The target was the ribosomal subunit interface protein from Allokutzneria.

Target sequence: MSFVDVRSWTPAALSVAEAAHRFLVDVAATHGALSVTAVVADRGDAGVEITLRFGAGKQVGGSVSAHVGDDEDVCAAVADRLREMMIDYLFGAWPECPGHGHPAASRRLASAVWVCPTEGEKHFAVPVGRYPHKVNVPL

Starting minibinder sequence: MRLEEYIGDYRVDIEVEREGDSLYIELDVYDPDGEAYMSMLLIYSPDEDPIIYIPWSPPGDTPLSEISRVFRGLFALAQEVVERVQ

Here is the predicted structure of the unmutated complex.
């Protein structure tokens, strides 16, 4: 058997995998004790699938938009989809928009950023992968 | 099979295992201070889509460009390993 005959990763799937890794940096920054694994499957023409695996056998998965522009466009789209999975798992806003009662949105501005959905960059914007450690965690 | 490779100053420990018709490639990255930095598990199977497991992520204190360079380097190393073990 030759593994050279296995389908090569598409550039889209590589971009998605990198975006997922970048997203997980923010999960670690906010929930360092939470065990989360991203499972990325390249379905070729059928697209790219991501599943987030949490402890105790819980997982959430779905397709992501991989042909939406450059790598930062992909990152914004992937982070938005994975944010939904995190919110579903946590039953609460994630990532928190500081001082507000809602999650930050993932958008492509100059780069892929977490941003305040109501007040924009003036209130809060940080690159995906740079969500601040030790943001005021509710007591 | 176990290999040791480098992406710049980052050490990459690579473990390759066959189980049935599948090839498992585990890559564990250590930074220049010897601290765990990044890991990845790739699974290649005939007739199935390739899978990447990203079970762990580094702290957010290194530049995103450095994280990206190391991540893409891991993917390139994994592809080279697949070609070597055919």
């Amino acid at each position: 058997m030759s593994f050279v005959d296995v389908r090569s990763w598409t550039p889209a799937a590589l971009s998605v995998a990198e975006a997922a890794h970048r997203f997980l940096v923010d999960v670690a920054a906010t929930h360092g004790a939470l065990s989360v694994t991203a499972v990325v499957a390249d379905r070729g023409d059928a697209g790219v699938e991501i599943t987030l695996r949490f402890g105790a056998g819980k997982q959430v998965g779905g397709s992501v938009s991989a042909h939406v522009g450059d790598d930062e466009d992909v990152c914004a789209a992937v982070a938005d989809r994975l944010r939904e999975m995190m919110i579903d798992y946590l039953f609460g806003a994630w990532p928190e928009c500081p001082g507000h009662g809602h999650p930050a949105a993932s958008r492509r501005l100059a780069s892929a950023v977490w941003v305040c959905p109501t007040e924009g960059e003036k209130h809060f914007a940080v690159p995906v992968g740079r969500y601040p450690h030790k943001v005021n965690v509710p007591l | 099979m176990r290999l040791e490779e480098y992406i710049g100053d980052y050490r990459v420990d690579i473990e390759v295992e066959r189980e049935g018709d599948s090839l498992y490639i585990e890559l564990d990255v250590y930074d220049p201070d010897g601290e765990a930095y990044m890991s990845m598990l790739l699974i290649y199977s005939p007739d199935e889509d390739p899978i990447i497991y990203i079970p762990w992520s580094p702290p957010g204190d290194t530049p995103l460009s450095e994280i990206s360079r190391v991540f893409r380097g891991l993917f390139a190393l994994a592809q080279e390993v697949v070609e070597r073990v055919q």

All structures and outcomes here were computed rather than measured, with each mutation judged by how a structure prediction rated the interface.

The first candidate carried R72W in the binder's helix, where Arg72 had formed salt bridges with the target's Glu18 and Asp71. It was far inferior by the score, and the starting design remained the baseline. The prediction could no longer place the binder with confidence. Tryptophan is bulky and uncharged, so it probably left two acidic side chains without their positive partner.

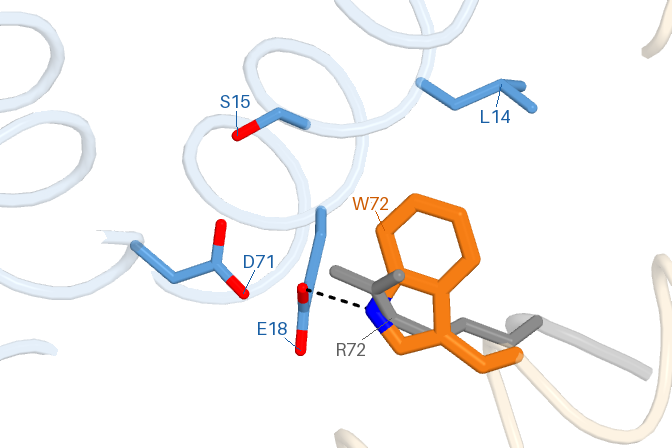
R72W is shown near target Glu18 and Asp71, with the old side chain gray, the new one orange and target residues blue, as in every close-up. These views use one predicted model apiece and draw its polar contacts as dashes; the discussion ignores those that don't recur across predictions.

The next candidate combined P55K, G60E and F71L. In a binder loop, Pro55 had grazed target Val36 and Thr37, and Gly60 had hydrogen bonded through its backbone to target Arg130. The binder's helical Phe71 had rested against target Ala17, Glu18 and His21. The combination was predicted to be severely deleterious and was dropped. No reliable binding arrangement emerged. Losing an aromatic ring against the target helix may have mattered, but no single mutation could be blamed.

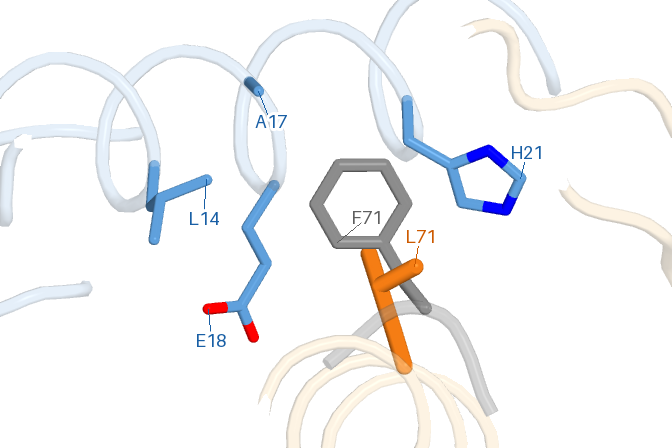
F71L is shown with target Leu14, Ala17, Glu18 and His21.

I52W altered the binder's edge strand, where Ile52 had touched target Trp9 and paired its backbone with target Val40. This candidate came out far behind in the prediction and was discarded. The binder shifted, with its Trp52 now lying against target Val6 and Trp9 and pairing with the backbone of Val6. The large ring probably could not fit while the original strand pairing held.

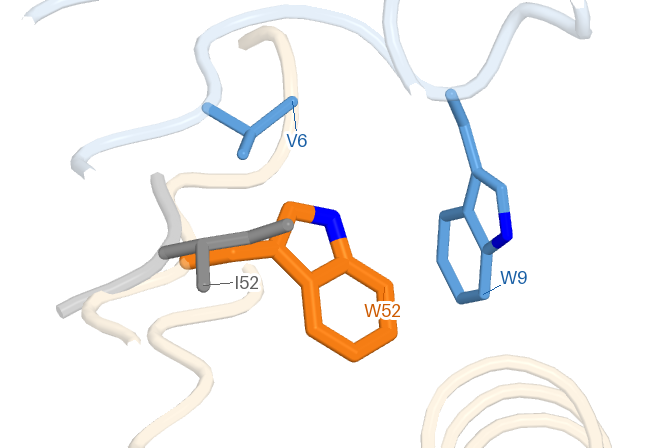
I52W is shown with target Val6 and Trp9, with the old binder overlaid on the new pose.

S57F replaced a binder loop serine that had contacted target Leu24 and Val25 and hydrogen bonded to the latter's backbone. It was predicted to weaken binding greatly, so the baseline stood. Phe57 found no consistent partner, and binder Pro50 lost its backbone pairing with target Asp42. A small polar residue apparently suited this spot better than a bulky ring, even beside hydrophobic neighbors.

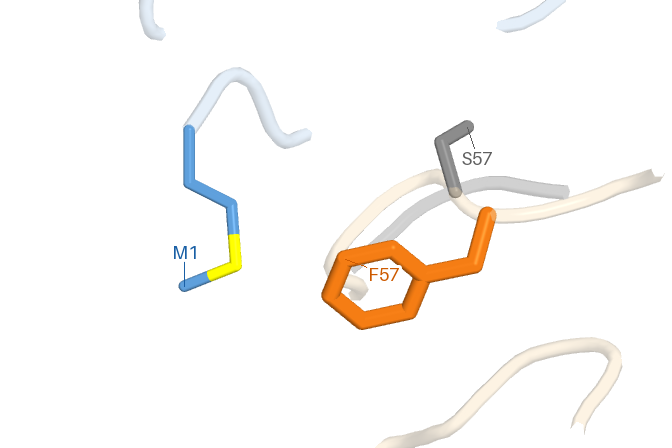
S57F is shown with target Met1, with the old binder overlaid on the new pose.

With P46A, the binder gave up a loop proline that had leaned on target Met1. The mutation was predicted to be neutral and was not kept. Ala46 only brushed target Phe3, suggesting that this contact with the tip of the chain contributed little.

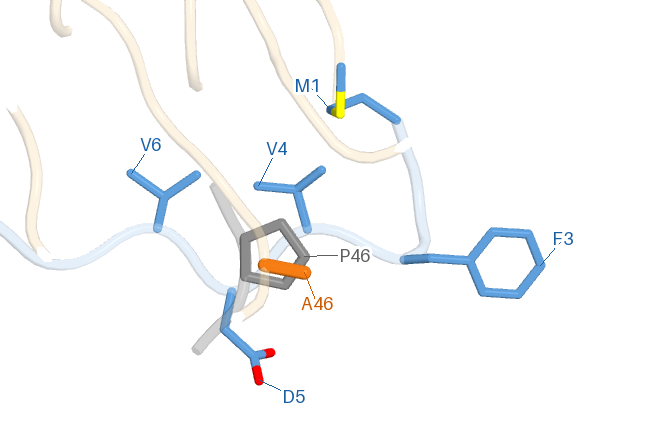
P46A is shown with target Met1, Phe3 and Val6.

W56P changed a binder loop tryptophan that had made only glancing contact with target His21. It came out ahead in the prediction and became the baseline. Pro56 settled against target Ser35 and Val36. Binder Ser57 traded its packing on target Leu24 and Val25 for a hydrogen bond to His21, while binder Gly60 lost its bond to target Arg130. Removing a large, poorly engaged ring may have let the loop fit better.

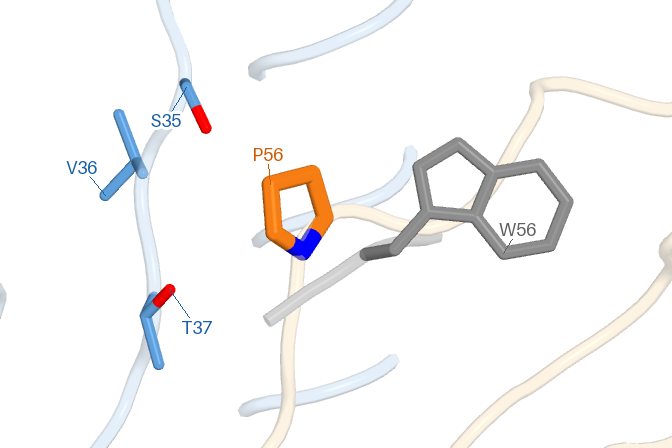
W56P is shown with target Ser35, Val36 and Thr37.

I52V returned to the binder isoleucine that touched target Trp9 and paired with target Val40. Predicted to strengthen binding, it was carried forward alongside W56P. Val52 kept both interactions and also packed against Val40. Binder Leu42 now reached target Trp9, and binder Ile51 reached target Ala41. Valine favors strands and is one carbon smaller, which plausibly let the chains sit closer, consistent with the disruption caused by tryptophan.

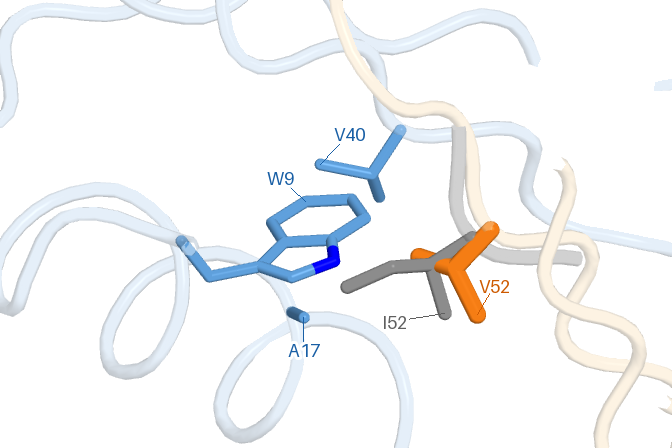
I52V is shown with target Trp9, Ala17 and Val40.

D49P, P50N and V82A were then introduced together. The binder's loop Asp49 had formed salt bridges with target Arg7 and Arg43. Its Pro50, on the edge strand, had touched target Trp9 and paired with Asp42, and its helical Val82 had skimmed target Val6. This candidate was superior by the score, and all three mutations joined the baseline.

Binder Pro49 lay against target Arg43, and binder Ala82 against target Val6. The new Asn50 retained the contact with target Trp9 and the pairing with Asp42, and added a hydrogen bond to the backbone of target Arg7. The backbones of binder Ser45 and Glu48 also bonded to that arginine, while several contacts with target Phe3 disappeared. The new hydrogen bonds may have outweighed the lost salt bridges, though the mutations' separate contributions were unknown.

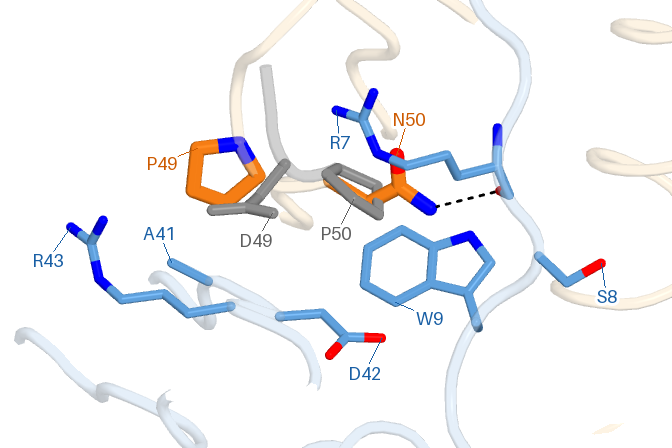
P50N and D49P are shown with target Arg7, Trp9, Asp42 and Arg43.

P56Q replaced the binder proline that rested on target Val36. The prediction was essentially unchanged, and proline stayed. Gln56 touched target Ala28 and Val36 and hydrogen bonded to the Val36 backbone, while binder Pro59 lost contact with target Ala29. Since glutamine served equally well, the earlier gain probably owed more to removing tryptophan than to proline's rigidity.

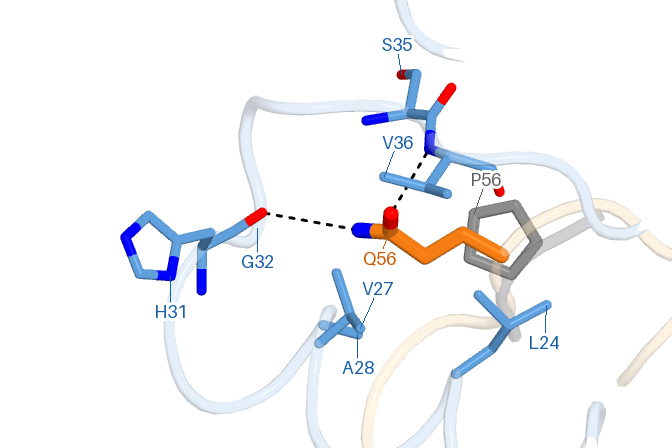
P56Q is shown with target Ala28, Ser35 and Val36.

At the binder's C-terminus, Q86M changed a glutamine lying against target Val6. It was predicted to be harmless but no improvement, and was set aside. Met86 touched target Phe3 and Val4 instead, apparently exchanging one peripheral contact for others of similar worth.

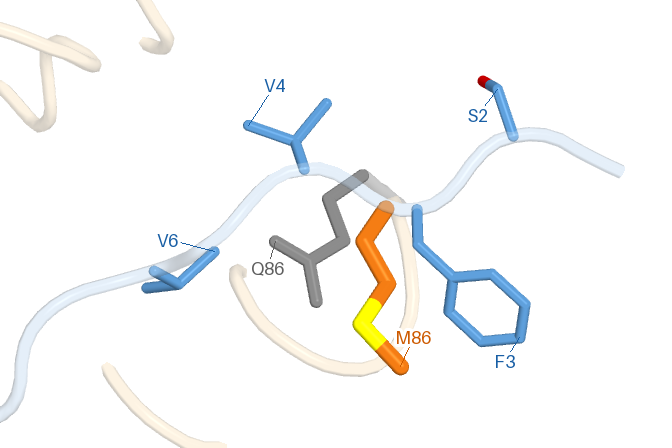
Q86M is shown with target Phe3, Val4 and Val6.

E83D shortened a glutamate on the binder's helix that also contacted target Val6. This candidate tied with the baseline by the score and was not adopted. Asp83 scarcely reached the valine, and binder Gln79 lost its hydrogen bond to the backbone of target Arg7. Neither interaction seemed essential.

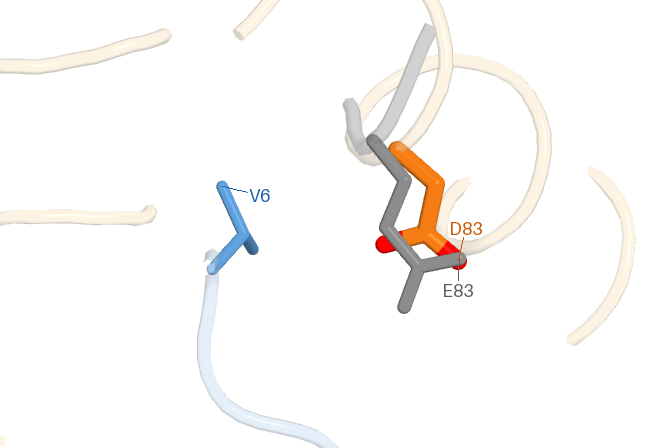
E83D is shown with target Val6.

Elsewhere on the binder's helix, I67L replaced an isoleucine that had lightly touched target His21 and Arg130. Its predicted effect was neutral, leaving the baseline in place. Binder Leu67 and Met38 both packed against target His21, and the contacts did not explain why this brought no gain.

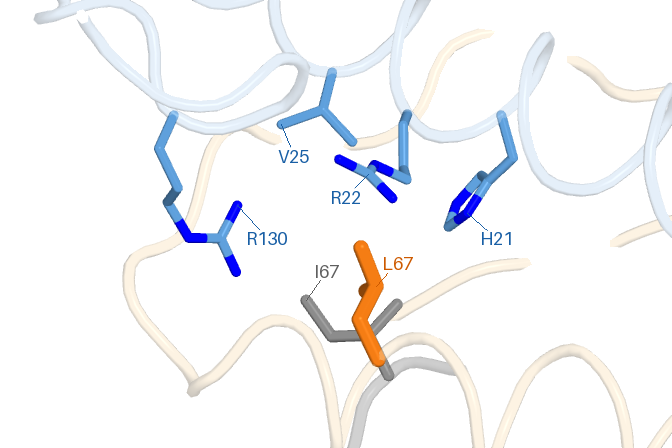
I67L is shown with target His21 and Arg130.

D47S removed a negative charge from the binder's loop, where Asp47 had only just reached target Arg7. It came out level in the prediction and was left behind. Ser47 made no lasting contact, although the backbone of binder Pro46 gained a hydrogen bond to target Arg7. That arginine appeared adequately served by the loop's backbone.

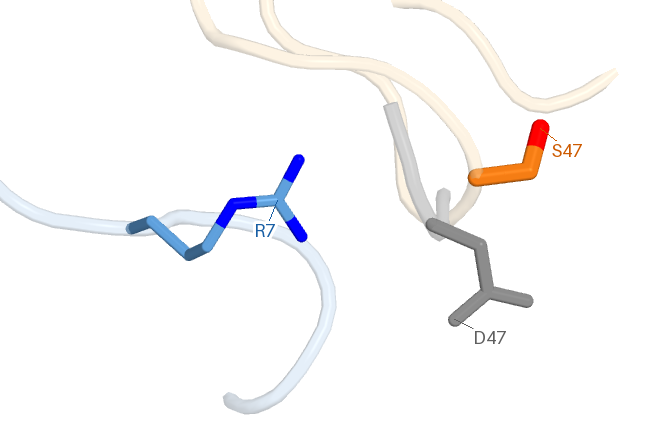
D47S is shown with target Arg7.

P55E changed the binder loop proline that grazed target Leu24, Val36 and Thr37. Predicted binding hardly moved, and the baseline was retained. Glu55 touched and hydrogen bonded to target Thr37, but such a bond may merely replace one with water. Proline was evidently dispensable here, although this did not reveal how the earlier lysine would have fared alone.

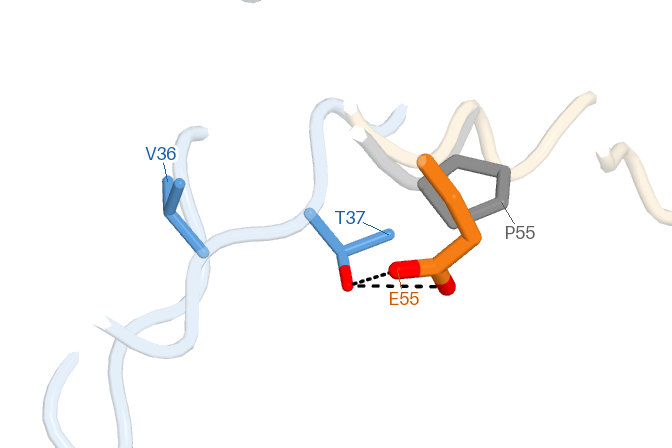
P55E is shown with target Val36 and Thr37.

On the binder's second strand, R18S trimmed an arginine that by now only skimmed target Val4. The mutation was predicted to be neutral and was not carried forward. Ser18 had no steady partner on the target, as expected for a position at the margin of the interface.

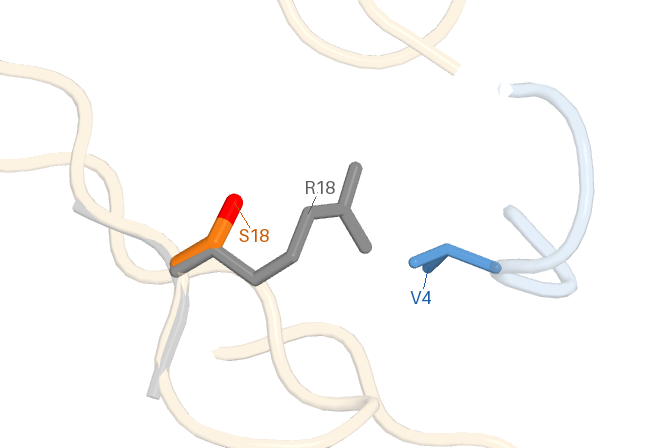
R18S is shown with target Val4.

Another candidate combined N50L, P59V and L64E. Binder Asn50 had touched target Trp9 and bonded to the backbones of Arg7 and Asp42. The binder's loop Pro59 had rested on target Ala28 and Ala29, and its helical Leu64 on target Arg130. The set came out even with the baseline in the prediction and was not kept. Leu50 preserved the pairing with target Asp42 and lay along Arg7, Ser8 and Trp9. Val59 only brushed target His21 and Val25, while Glu64 formed a salt bridge with target Arg22. Gains and losses may have canceled, but asparagine's side-chain hydrogen bond was not indispensable in this setting.

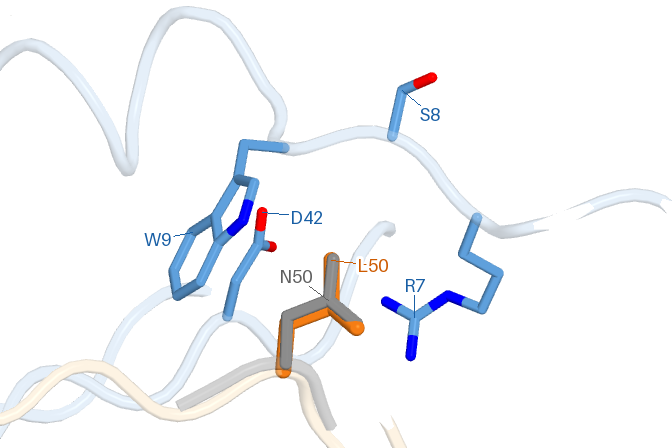
N50L is shown with target Arg7, Ser8, Trp9 and Asp42.

D21P replaced a binder loop aspartate that had hydrogen bonded to target Ser2. By the score it was neither superior nor inferior, so aspartate remained. Pro21 made no regular contact with the target, again suggesting that the tip of the target chain offered little.

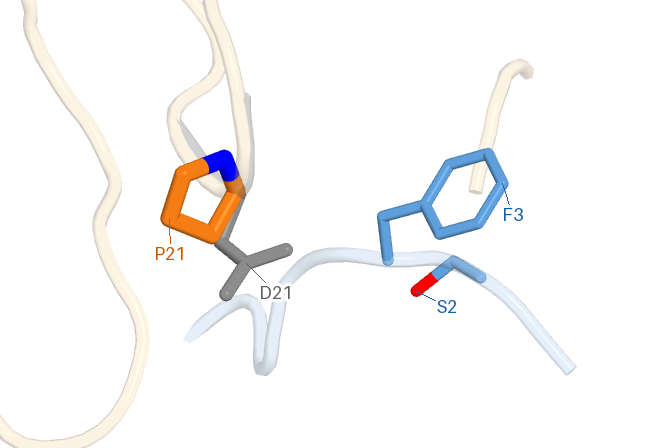
D21P is shown with target Ser2 and Phe3.

E48Y altered a binder loop glutamate whose backbone had bonded to target Arg7. It was predicted to be harmless without being helpful, and the baseline held. Tyr48 kept that bond, and the backbone of binder Pro46 added another. Because the interaction used main-chain atoms, the side chain probably mattered little.

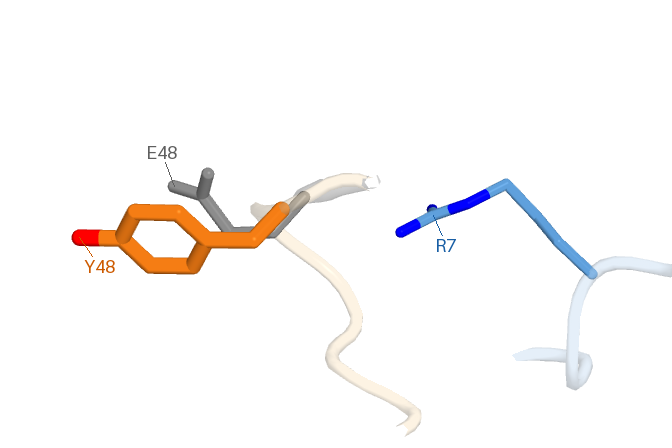
E48Y is shown with target Arg7.

Y53F, F75Y and E83K were tested as a group. On the binder's edge strand, Tyr53 had contacted target Thr37, Val39 and Arg53. On its helix, Phe75 had lain against target Trp9, Leu14 and Ala17, and Glu83 against target Val6. The candidate was predicted to be deleterious and was rejected. Binder Phe53 lost contact with target Arg53, Tyr75 lost target Ala17, and Lys83 merely grazed target Ser8. Binder Tyr44 also lost its hydrogen bond to target Trp9. Removing a hydroxyl near an arginine, or adding one in a hydrophobic patch, could have been costly, but neither was tested alone.

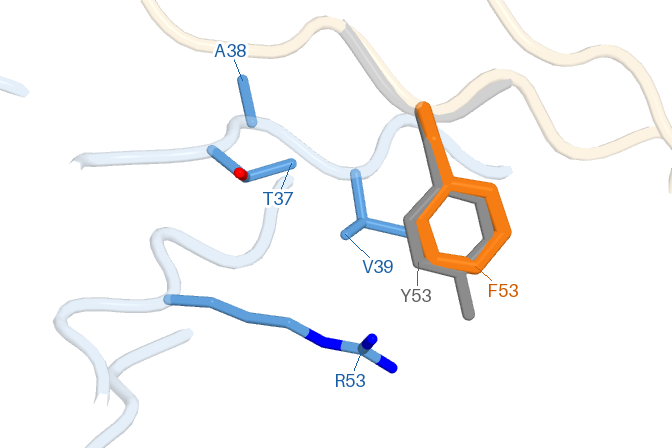
Y53F is shown with target Thr37, Val39 and Arg53.

The best design overall carried D49P, P50N, I52V, W56P and V82A. It was far superior to the start by the score, and its interface was predicted with confidence.

Final sequence: MRLEEYIGDYRVDIEVEREGDSLYIELDVYDPDGEAYMSMLLIYSPDEPNIVYIPPSPPGDTPLSEISRVFRGLFALAQEVAERVQ

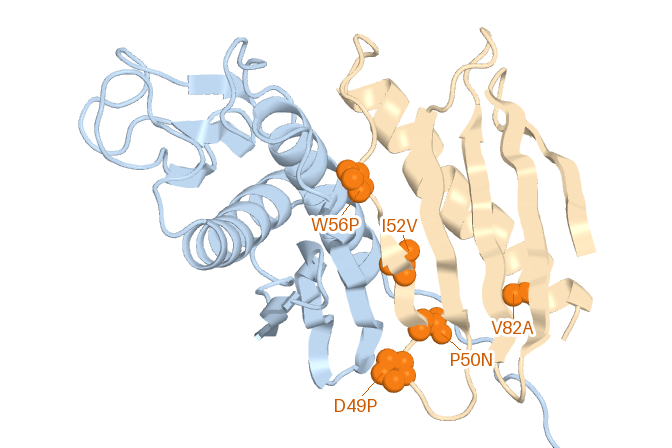
The whole final complex is shown with the target pale blue, the binder pale orange and the side chains that differ from the start as orange spheres.

The predictions favored a binder whose edge strand paired through positions 50, 52 and 54 with target Asp42, Val40 and Ala38. Binder position 52 did best with a compact valine beside target Trp9, while Ile54 supplied hydrophobic packing against the target helix. On the binder's helix, the positive charge of Arg72 facing target Glu18 and Asp71 appeared important. The favored design also kept Phe71 and Phe75 against the target helix and Tyr53 across the target sheet, although these were changed only in combinations.

The predictions further favored proline or glutamine over tryptophan at binder position 56, a small serine at 57, and the set of Pro49, Asn50 and Ala82, with loop backbone atoms engaging target Arg7. Binder positions 18, 21, 46 to 48, 55, 67, 83 and 86 tolerated the single mutations tried, without predicted gain. The clearest changes to avoid were bulky aromatic side chains at binder positions 52, 57 and 72.